The binder, a nanobody, covers a stretch of strands and adjoining helices on a plasmid stabilization protein from Bacillota, a surface mixing hydrophobic and charged side chains. Every structure and binding effect here comes from evaluating computer-modelled interfaces, not from measurement.

Target: MKMEYEIIFSPRARKDFKKIDRETKTKVKEALKGILAVPPKGDIKKLKGFQGRFRLRVGYWRILYSLDRKIGELIVLEILPRKDAYK

Starting binder: QVKLQQSGGGLVQPGGSLRLSCAASESVEYVKAVGWYRQAPGNQRELVATIRSNGRTNYADSVKGRFTISRDNAKNTVYLQMNNLEPGDTAVYYCNLQQRPNLFSTTDYWGQGTQVTVSS

Here is the predicted structure of the unmutated complex.
């Protein structure tokens, strides 16, 4: 049975999200929905040394997030540009 | 630090309606929950209504069918529509916003409160 997840932004992610343009905000929102699909969609990498921590790539942006399947929460921690991202 | 500015409220006759507003200094989208609590003199603060990040709502039994919580993400504002008001609804109403810094903690922010008085 599919579990209903809540997407929550940390205070840091809220600051990061505020700084990106509207078009990128839309892409990020859609990409976050893809993580919750069955099977998960997107350029996802599990981060070493941290249980339940992942990176999602969205074009020239990286989204760091935590996922706890027991409580049904996806917490976006940071939204960062890549070093060589276009401006 | 989230600041919550409340508006609305006032004096109304039984059966009347009021709409409470709560404007946040940050987005109300993707927070753990936003909601309304109320406190009458001599009582503990009690939950009235909440809305979660995924849109799920929860209401106290005493207000179901009469009150509706909603949010406008573009305006960073949460509303409480109160219909068919009763004297028992008289209280100071507080807006609440819950943030989730990480999987292990929750931070509450409170509005300044607004008085709702229902009397003949």
């Amino acid at each position: 049975m599919k579990m209903e997840y809540e997407i929550i932004f940390s205070p840091r992610a809220r600051k990061d999200f505020k700084k990106i343009d509207r078009e990128t905000k839309t892409k990020v929102k859609e990409a976050l929905k893809g993580i919750l699909a069955v099977p998960p969609k997107g350029d996802i990498k599990k981060l070493k040394g941290f249980q339940g921590r992942f990176r999602l790539r969205v074009g020239y942006w990286r989204i760091l997030y935590s996922l706890d399947r027991k409580i049904g929460e996806l917490i976006v921690l940071e939204i960062l540009p890549r070093k060589d991202a276009y401006k | 630090q989230v600041k919550l500015q409340q508006s609305g409220g006032g004096l109304v006759q039984p059966g009347g309606s009021l709409r409470l507003s709560c404007a946040a200094s940050e987005s109300v989208e993707y927070v753990k929950a936003v909601g309304w609590y109320r406190q009458a003199p001599g009582n503990q603060r009690e939950l009235v209504a909440t809305i979660r990040s995924n849109g799920r709502t929860n209401y106290a039994d005493s207000v179901k069918g009469r009150f509706t919580i909603s949010r406008d993400n573009a305006k960073n504002t949460v509303y409480l529509q109160m219909n068919n008001l009763e004297p028992g609804d008289t209280a100071v109403y507080y807006c609440n916003l819950q943030q989730r810094p990480n999987l292990f903690s929750t931070t509450d922010y409170w509005g300044q409160g607004t008085q709702v008085t229902v009397s003949s």

Numbering runs sequentially along each chain, not by an antibody scheme. Edits are always to the binder, and each variant is compared with the working design, the best so far.

What is your call on V31->Y + R52->N + R100->Y: keep, cut, or indifferent? V31 grazes target I8 and R14, R52 salt-bridges target E6, and R100 salt-bridges target E73 while resting on I8 and I75.

Prediction: Cut; binding worsens sharply, with no reliable pose. Removing two positive charges that face glutamates may be responsible.

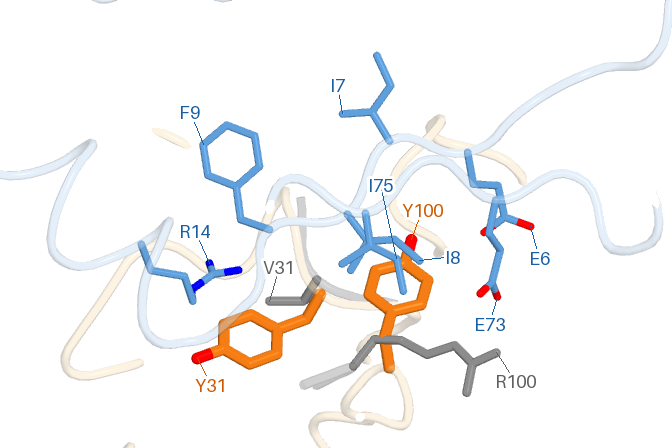
R100->Y and V31->Y on the earlier pose near target I8 and E73, with old side chains gray, new ones orange and target residues blue. Each close-up shows one of several predicted models, with close polar atoms joined by dashes; only those that persist from model to model count as bonds in the text.

Does Y30->F + Q99->D + L103->I raise binding? Y30 lies against target I7, I8, F9 and K29, Q99 brushes target P11 and R14, and L103 contacts target S66, D68 and I75.

Prediction: It does, and this becomes the working design. F30 retains the backbone hydrogen bond to target F9, and I103 keeps leucine's partners. D99 packs against target P11 and salt-bridges R14, a charge pairing that plausibly drives the gain, though it is not isolated.

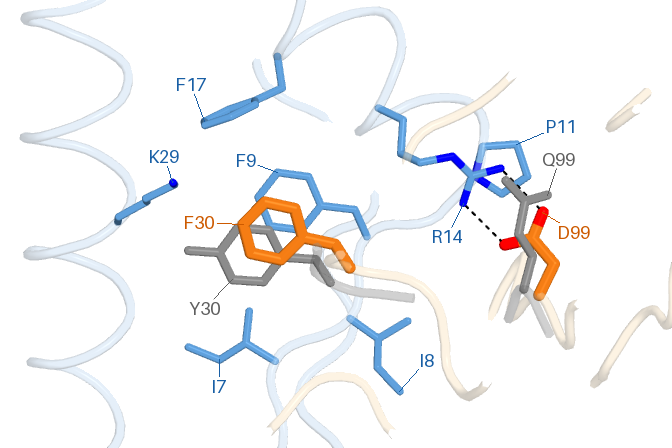
Y30->F and Q99->D beside target F9, P11 and R14.

Does F30->L + R100->M weaken or strengthen the association? F30 rests on target F9 and K29; R100 pairs with target D68 and E73.

Prediction: Weakens it greatly, leaving no dependable pose. Methionine can mimic arginine's hydrophobic stem but not its charge, and leucine offers less surface than phenylalanine; either could matter.

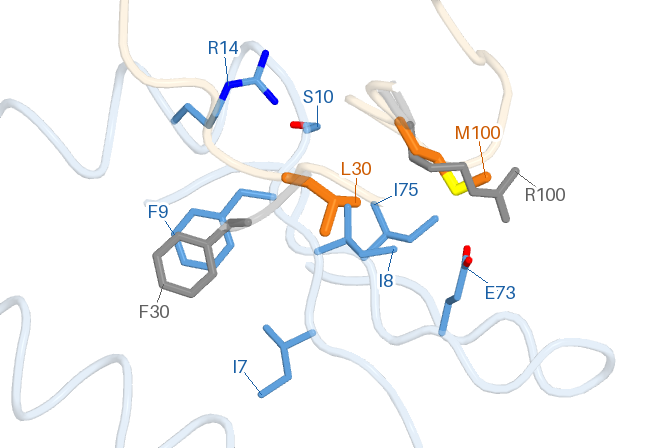
R100->M and F30->L on the earlier pose, near target F9 and E73.

With S27->G + S53->A + R100->P + N102->R, would the complex be more or less stable? S27 skims target R14, S53 hydrogen-bonds to target E6 and the I7 backbone, R100 bridges target D68 and E73, and N102 grazes target I75 and L77.

Prediction: Far less stable, and the placement is uncertain. Alanine lacks serine's hydroxyl, while proline removes a charge and may distort CDR3.

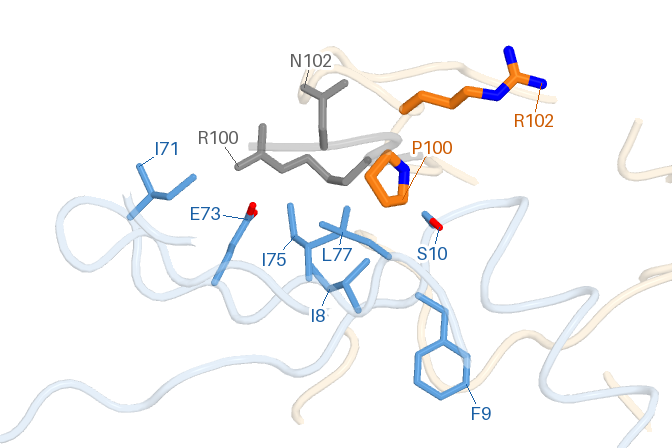
R100->P and N102->R near target E73, I75 and L77.

What happens to affinity with K32->L + R56->Q + N102->Q? K32 lies on target I8 and salt-bridges E73; R56 only brushes target E4, and N102 target I75 and L77.

Prediction: Affinity falls steeply. L32 still touches target I8 but cannot pair with E73, neither glutamine makes lasting contact, and binder S53 loses its bond to target I7. Hydrophobic contact alone seems a poor substitute for lysine.

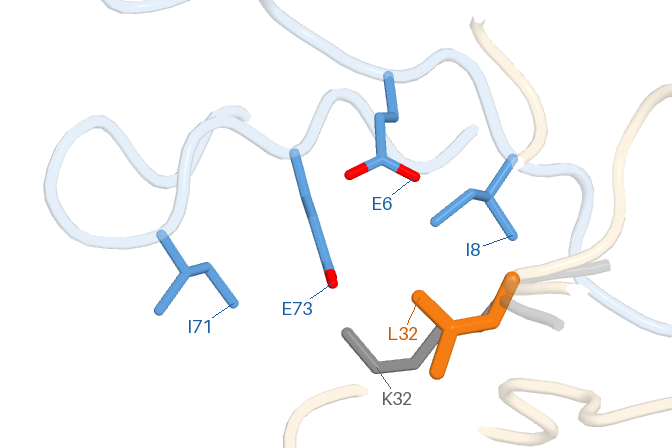
K32->L beside target I8 and E73.

Is binding gained or reduced with N54->S + R100->K? N54 leans on target E6; R100 contacts target I8 and I75 and pairs with D68 and E73.

Prediction: Gained, and both edits carry forward. S54 hydrogen-bonds to target E6 through side chain and backbone, and binder F30 adds contact with target I7 and I8. K100 keeps the packing but shows neither salt bridge, so the small hydroxyl's fit is the likelier explanation.

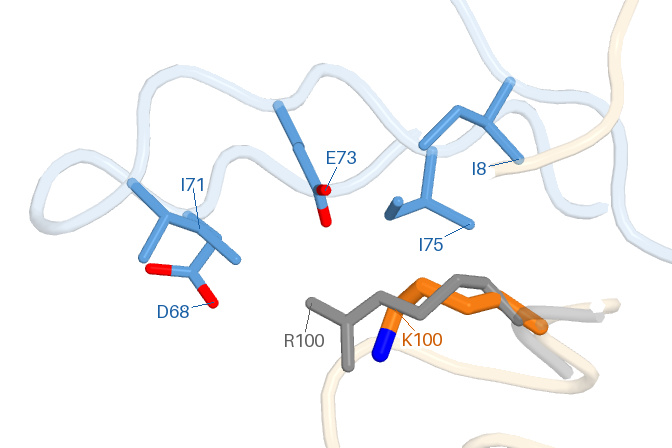
R100->K among target I8, D68, E73 and I75.

Keep, cut, or indifferent on F30->Y + D99->Q + I103->L? F30 covers target I7 through F9 and K29, D99 pairs with target R14, and I103 touches target S66.

Prediction: Cut; binding worsens greatly, without a trustworthy pose. Restoring these starting residues removes the acid facing target R14, a possible cause, though the starting binder found a pose without it.

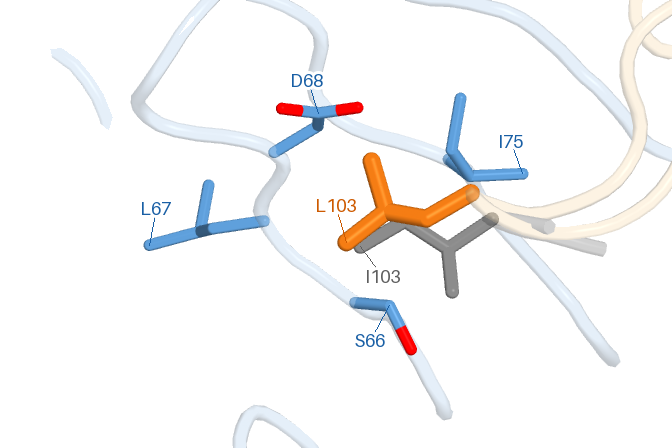
I103->L on the earlier pose, near target S66, D68 and I75.

Does V34->L + N58->D + P101->W + D108->S raise binding? P101 lightly touches target S10, P11 and L77; the others have no lasting contact.

Prediction: It does, and all four join the working design. W101 packs against target P11, while binder K100 trades contact with target I8 for a salt bridge to E73. Aromatic rings stack well on proline, which may explain the gain, but the other three edits could help indirectly.

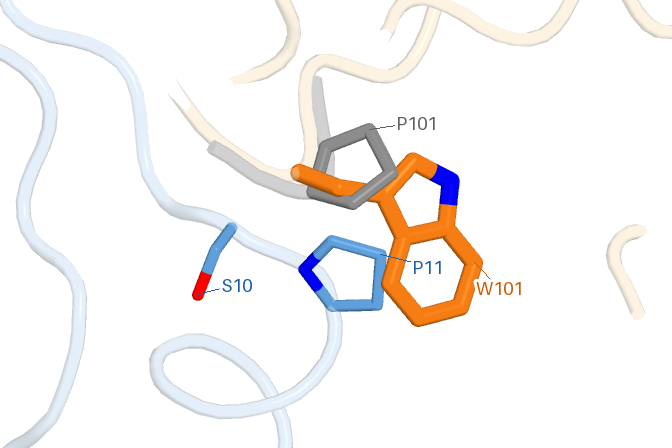
P101->W beside target S10 and P11.

Does S27->N + S53->D + D99->G + W101->F weaken or strengthen the association? S27 and D99 meet target R14, S53 bonds to target E6 and I7, and W101 covers target P11.

Prediction: Weakens it severely; no convincing pose emerges. Aspartate at 53 would probably repel target E6, and glycine at 99 forfeits a salt bridge.

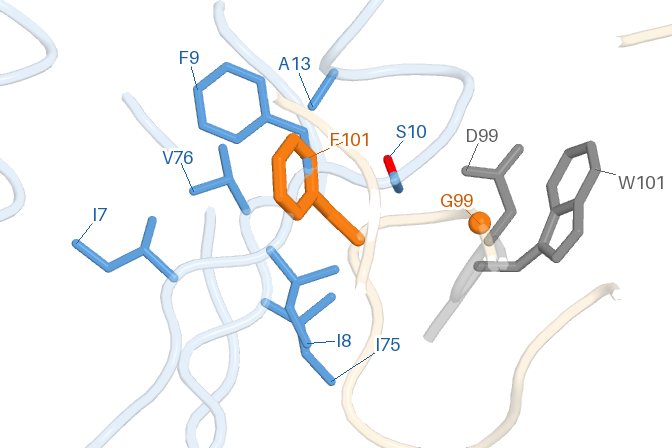
W101->F and D99->G on the earlier pose, near target I8, F9 and S10.

Would S27->L + F30->G + S53->R + K100->Y make the complex more or less stable? S27 touches target R14, F30 spans target I7 through F9, S53 bonds to target E6 and I7, and K100 pairs with target E73.

Prediction: Much less stable, with the pose unresolved. A ring, a hydroxyl and a charge pair vanish together, so blame cannot be assigned.

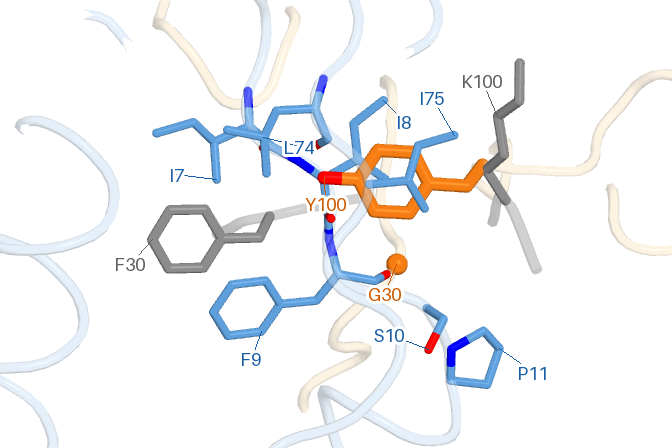
K100->Y and F30->G on the earlier pose, near target I8, F9 and I75.

What happens to affinity with E29->L + R52->T? E29 salt-bridges target K29, and R52 lies against target E6.

Prediction: Affinity falls. T52 adds a hydrogen bond to target E6, but L29 merely grazes target R14 and F17, and binder E26 and S27 stop packing on R14. The lost salt bridge and looser CDR1 probably outweigh the new bond.

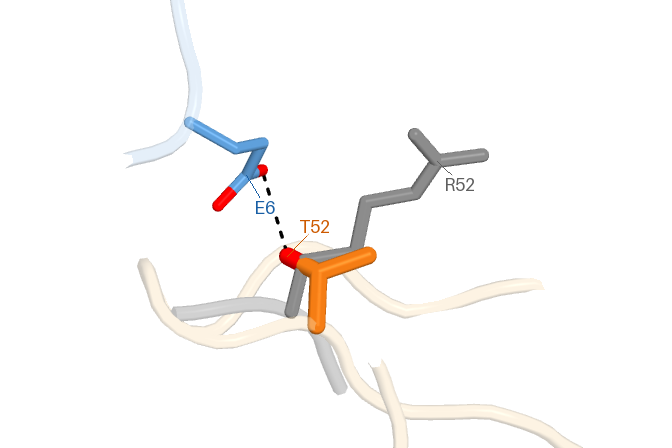
R52->T beside target E6.

Is binding gained or reduced with S53->G + S54->W? Both serines hydrogen-bond to target E6, and S53 also to the target I7 backbone.

Prediction: Greatly reduced. G53 keeps only a backbone bond to target E6, while W54 reaches target I7, K29 and K33. Added bulk apparently cannot repay the lost hydrogen bonds.

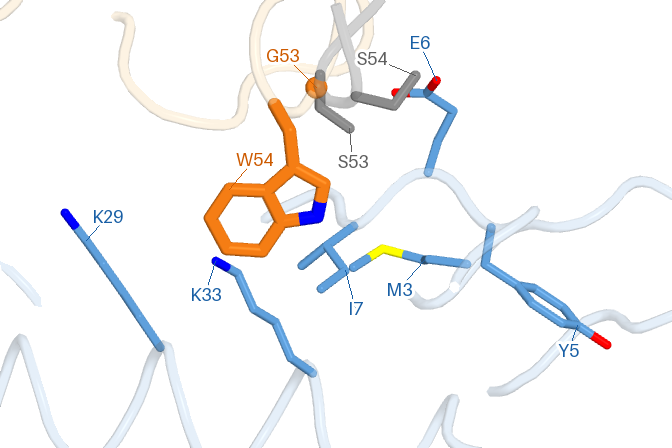
S54->W and S53->G near target E6, I7, K29 and K33.

Keep, cut, or indifferent on F30->M + R56->K + I103->L? F30 covers target I7 through F9, R56 now salt-bridges target E6, and I103 touches target S66 and D68.

Prediction: Cut; binding worsens drastically, and no pose is credible. These swaps preserve charge and hydrophobicity, so shape may matter, but the contacts do not settle it.

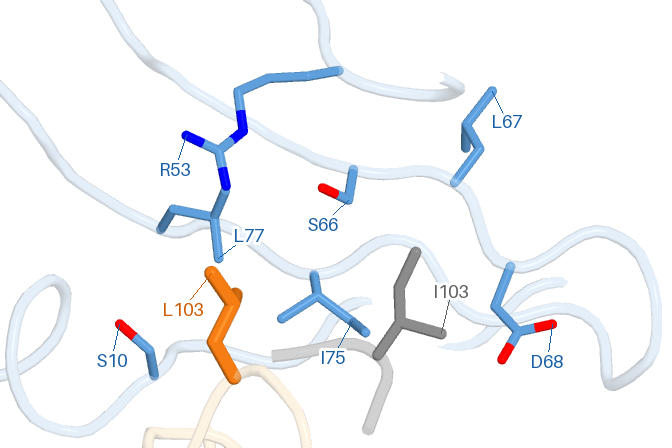
I103->L on the earlier pose, near target S66, D68 and I75.

Does E29->Y + K32->H + S53->W + I103->H raise binding? E29 pairs with target K29, K32 with target E73, S53 bonds to target E6 and I7, and I103 meets target S66 and D68.

Prediction: It doesn't; it lowers it substantially. The binder shifts: Y29 lands on target F17 and K29, W53 on a patch including target F9, L32 and L36, and H32 and H103 hydrogen-bond to target E6 and E73 respectively. Binder E26, E29 and position 32 all lose salt bridges, which likely outweighs the new packing.

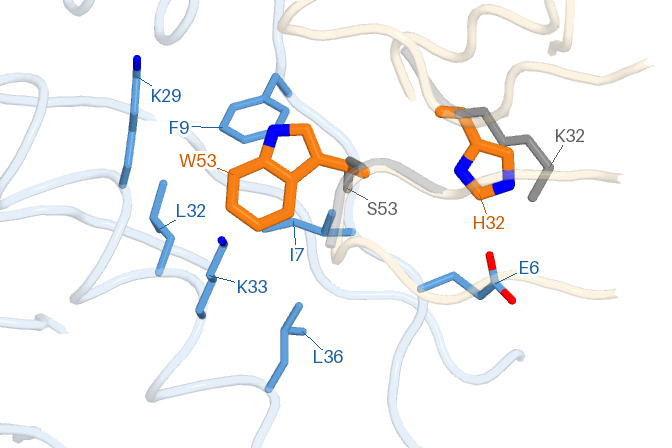
S53->W and K32->H near target E6, F9 and L36, with the old binder laid onto the new pose.

Does F30->M + S54->H weaken or strengthen the association? F30 rests on target I7 through F9 and K29; S54 bonds to target E6.

Prediction: Weakens it markedly, with no secure placement. Flexible methionine may replace a flat ring poorly, and histidine may crowd target E6.

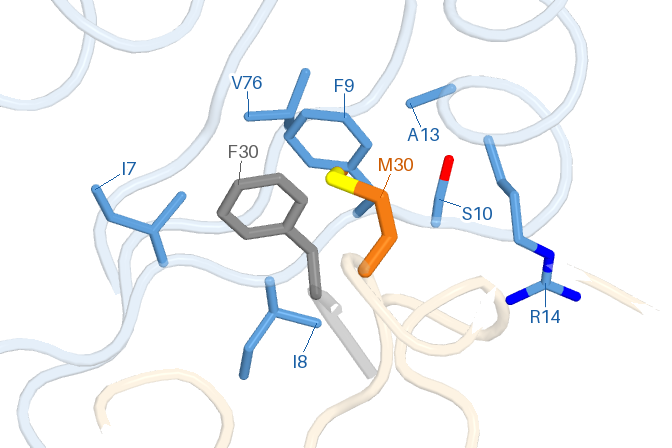
F30->M on the earlier pose, near target I7, I8 and F9.

Would S27->T + V31->G make the complex more or less stable? S27 touches target R14; V31 only skims target I8 and R14.

Prediction: Far less stable, and the pose is doubtful. Such light contacts hardly explain this; perhaps glycine unsettles CDR1.

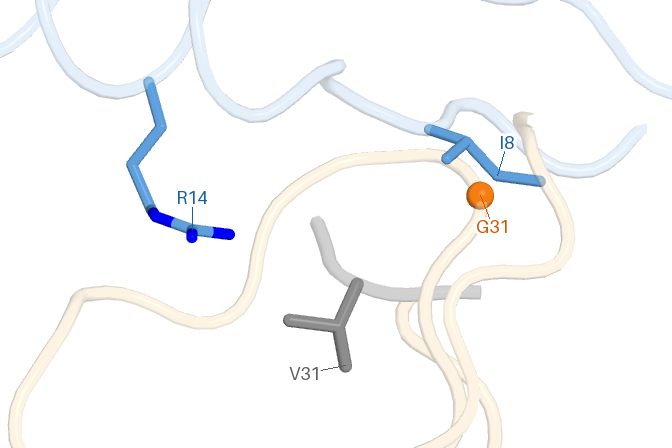
V31->G on the earlier pose, near target I8 and R14.

What happens to affinity with F30->L + S54->N + W101->P? F30 contacts target I7, I8, F9 and K29, S54 bonds to target E6, and W101 covers target P11.

Prediction: Affinity falls. L30 keeps the backbone bond but packs only against target F9, and P101 still touches target P11. Binder N54, S53 and R56 now lack hydrogen bonds or salt bridges to target E6. Thinner packing and a depleted polar network probably share the cost.

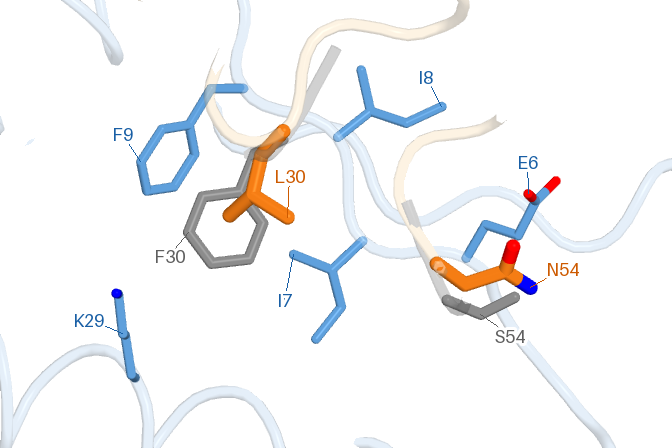
F30->L and S54->N near target E6, F9 and K29.

The best design overall is the working design completed by V34->L + N58->D + P101->W + D108->S. It has a confidently modelled interface and is predicted to bind far better than the start.

Final binder: QVKLQQSGGGLVQPGGSLRLSCAASESVEFVKALGWYRQAPGNQRELVATIRSSGRTDYADSVKGRFTISRDNAKNTVYLQMNNLEPGDTAVYYCNLQDKWNIFSTTSYWGQGTQVTVSS

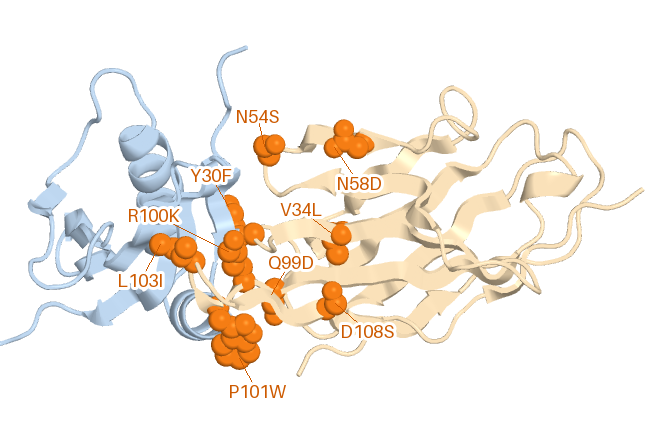
The final complex, target pale blue and binder pale orange, with side chains changed from the start as orange spheres.

Most edits came in groups, so these preferences are inferences. The predictions favor an aromatic ring at binder 30, ideally phenylalanine, over target I7 through F9, with a backbone bond to F9. They favor tryptophan at binder 101 against target P11, and isoleucine at 103 beside target S66 and D68. Around target E6, they favor small hydroxyls at binder 53 and 54, flanked by arginines at 52 and 56. Charges should be complementary: binder E26 and D99 for target R14, binder E29 for target K29, and binder K32 and K100 for target E73. They argue against neutralizing these pairs, replacing the serines with bulky residues, losing the ring at 30, or putting glycine into CDR1.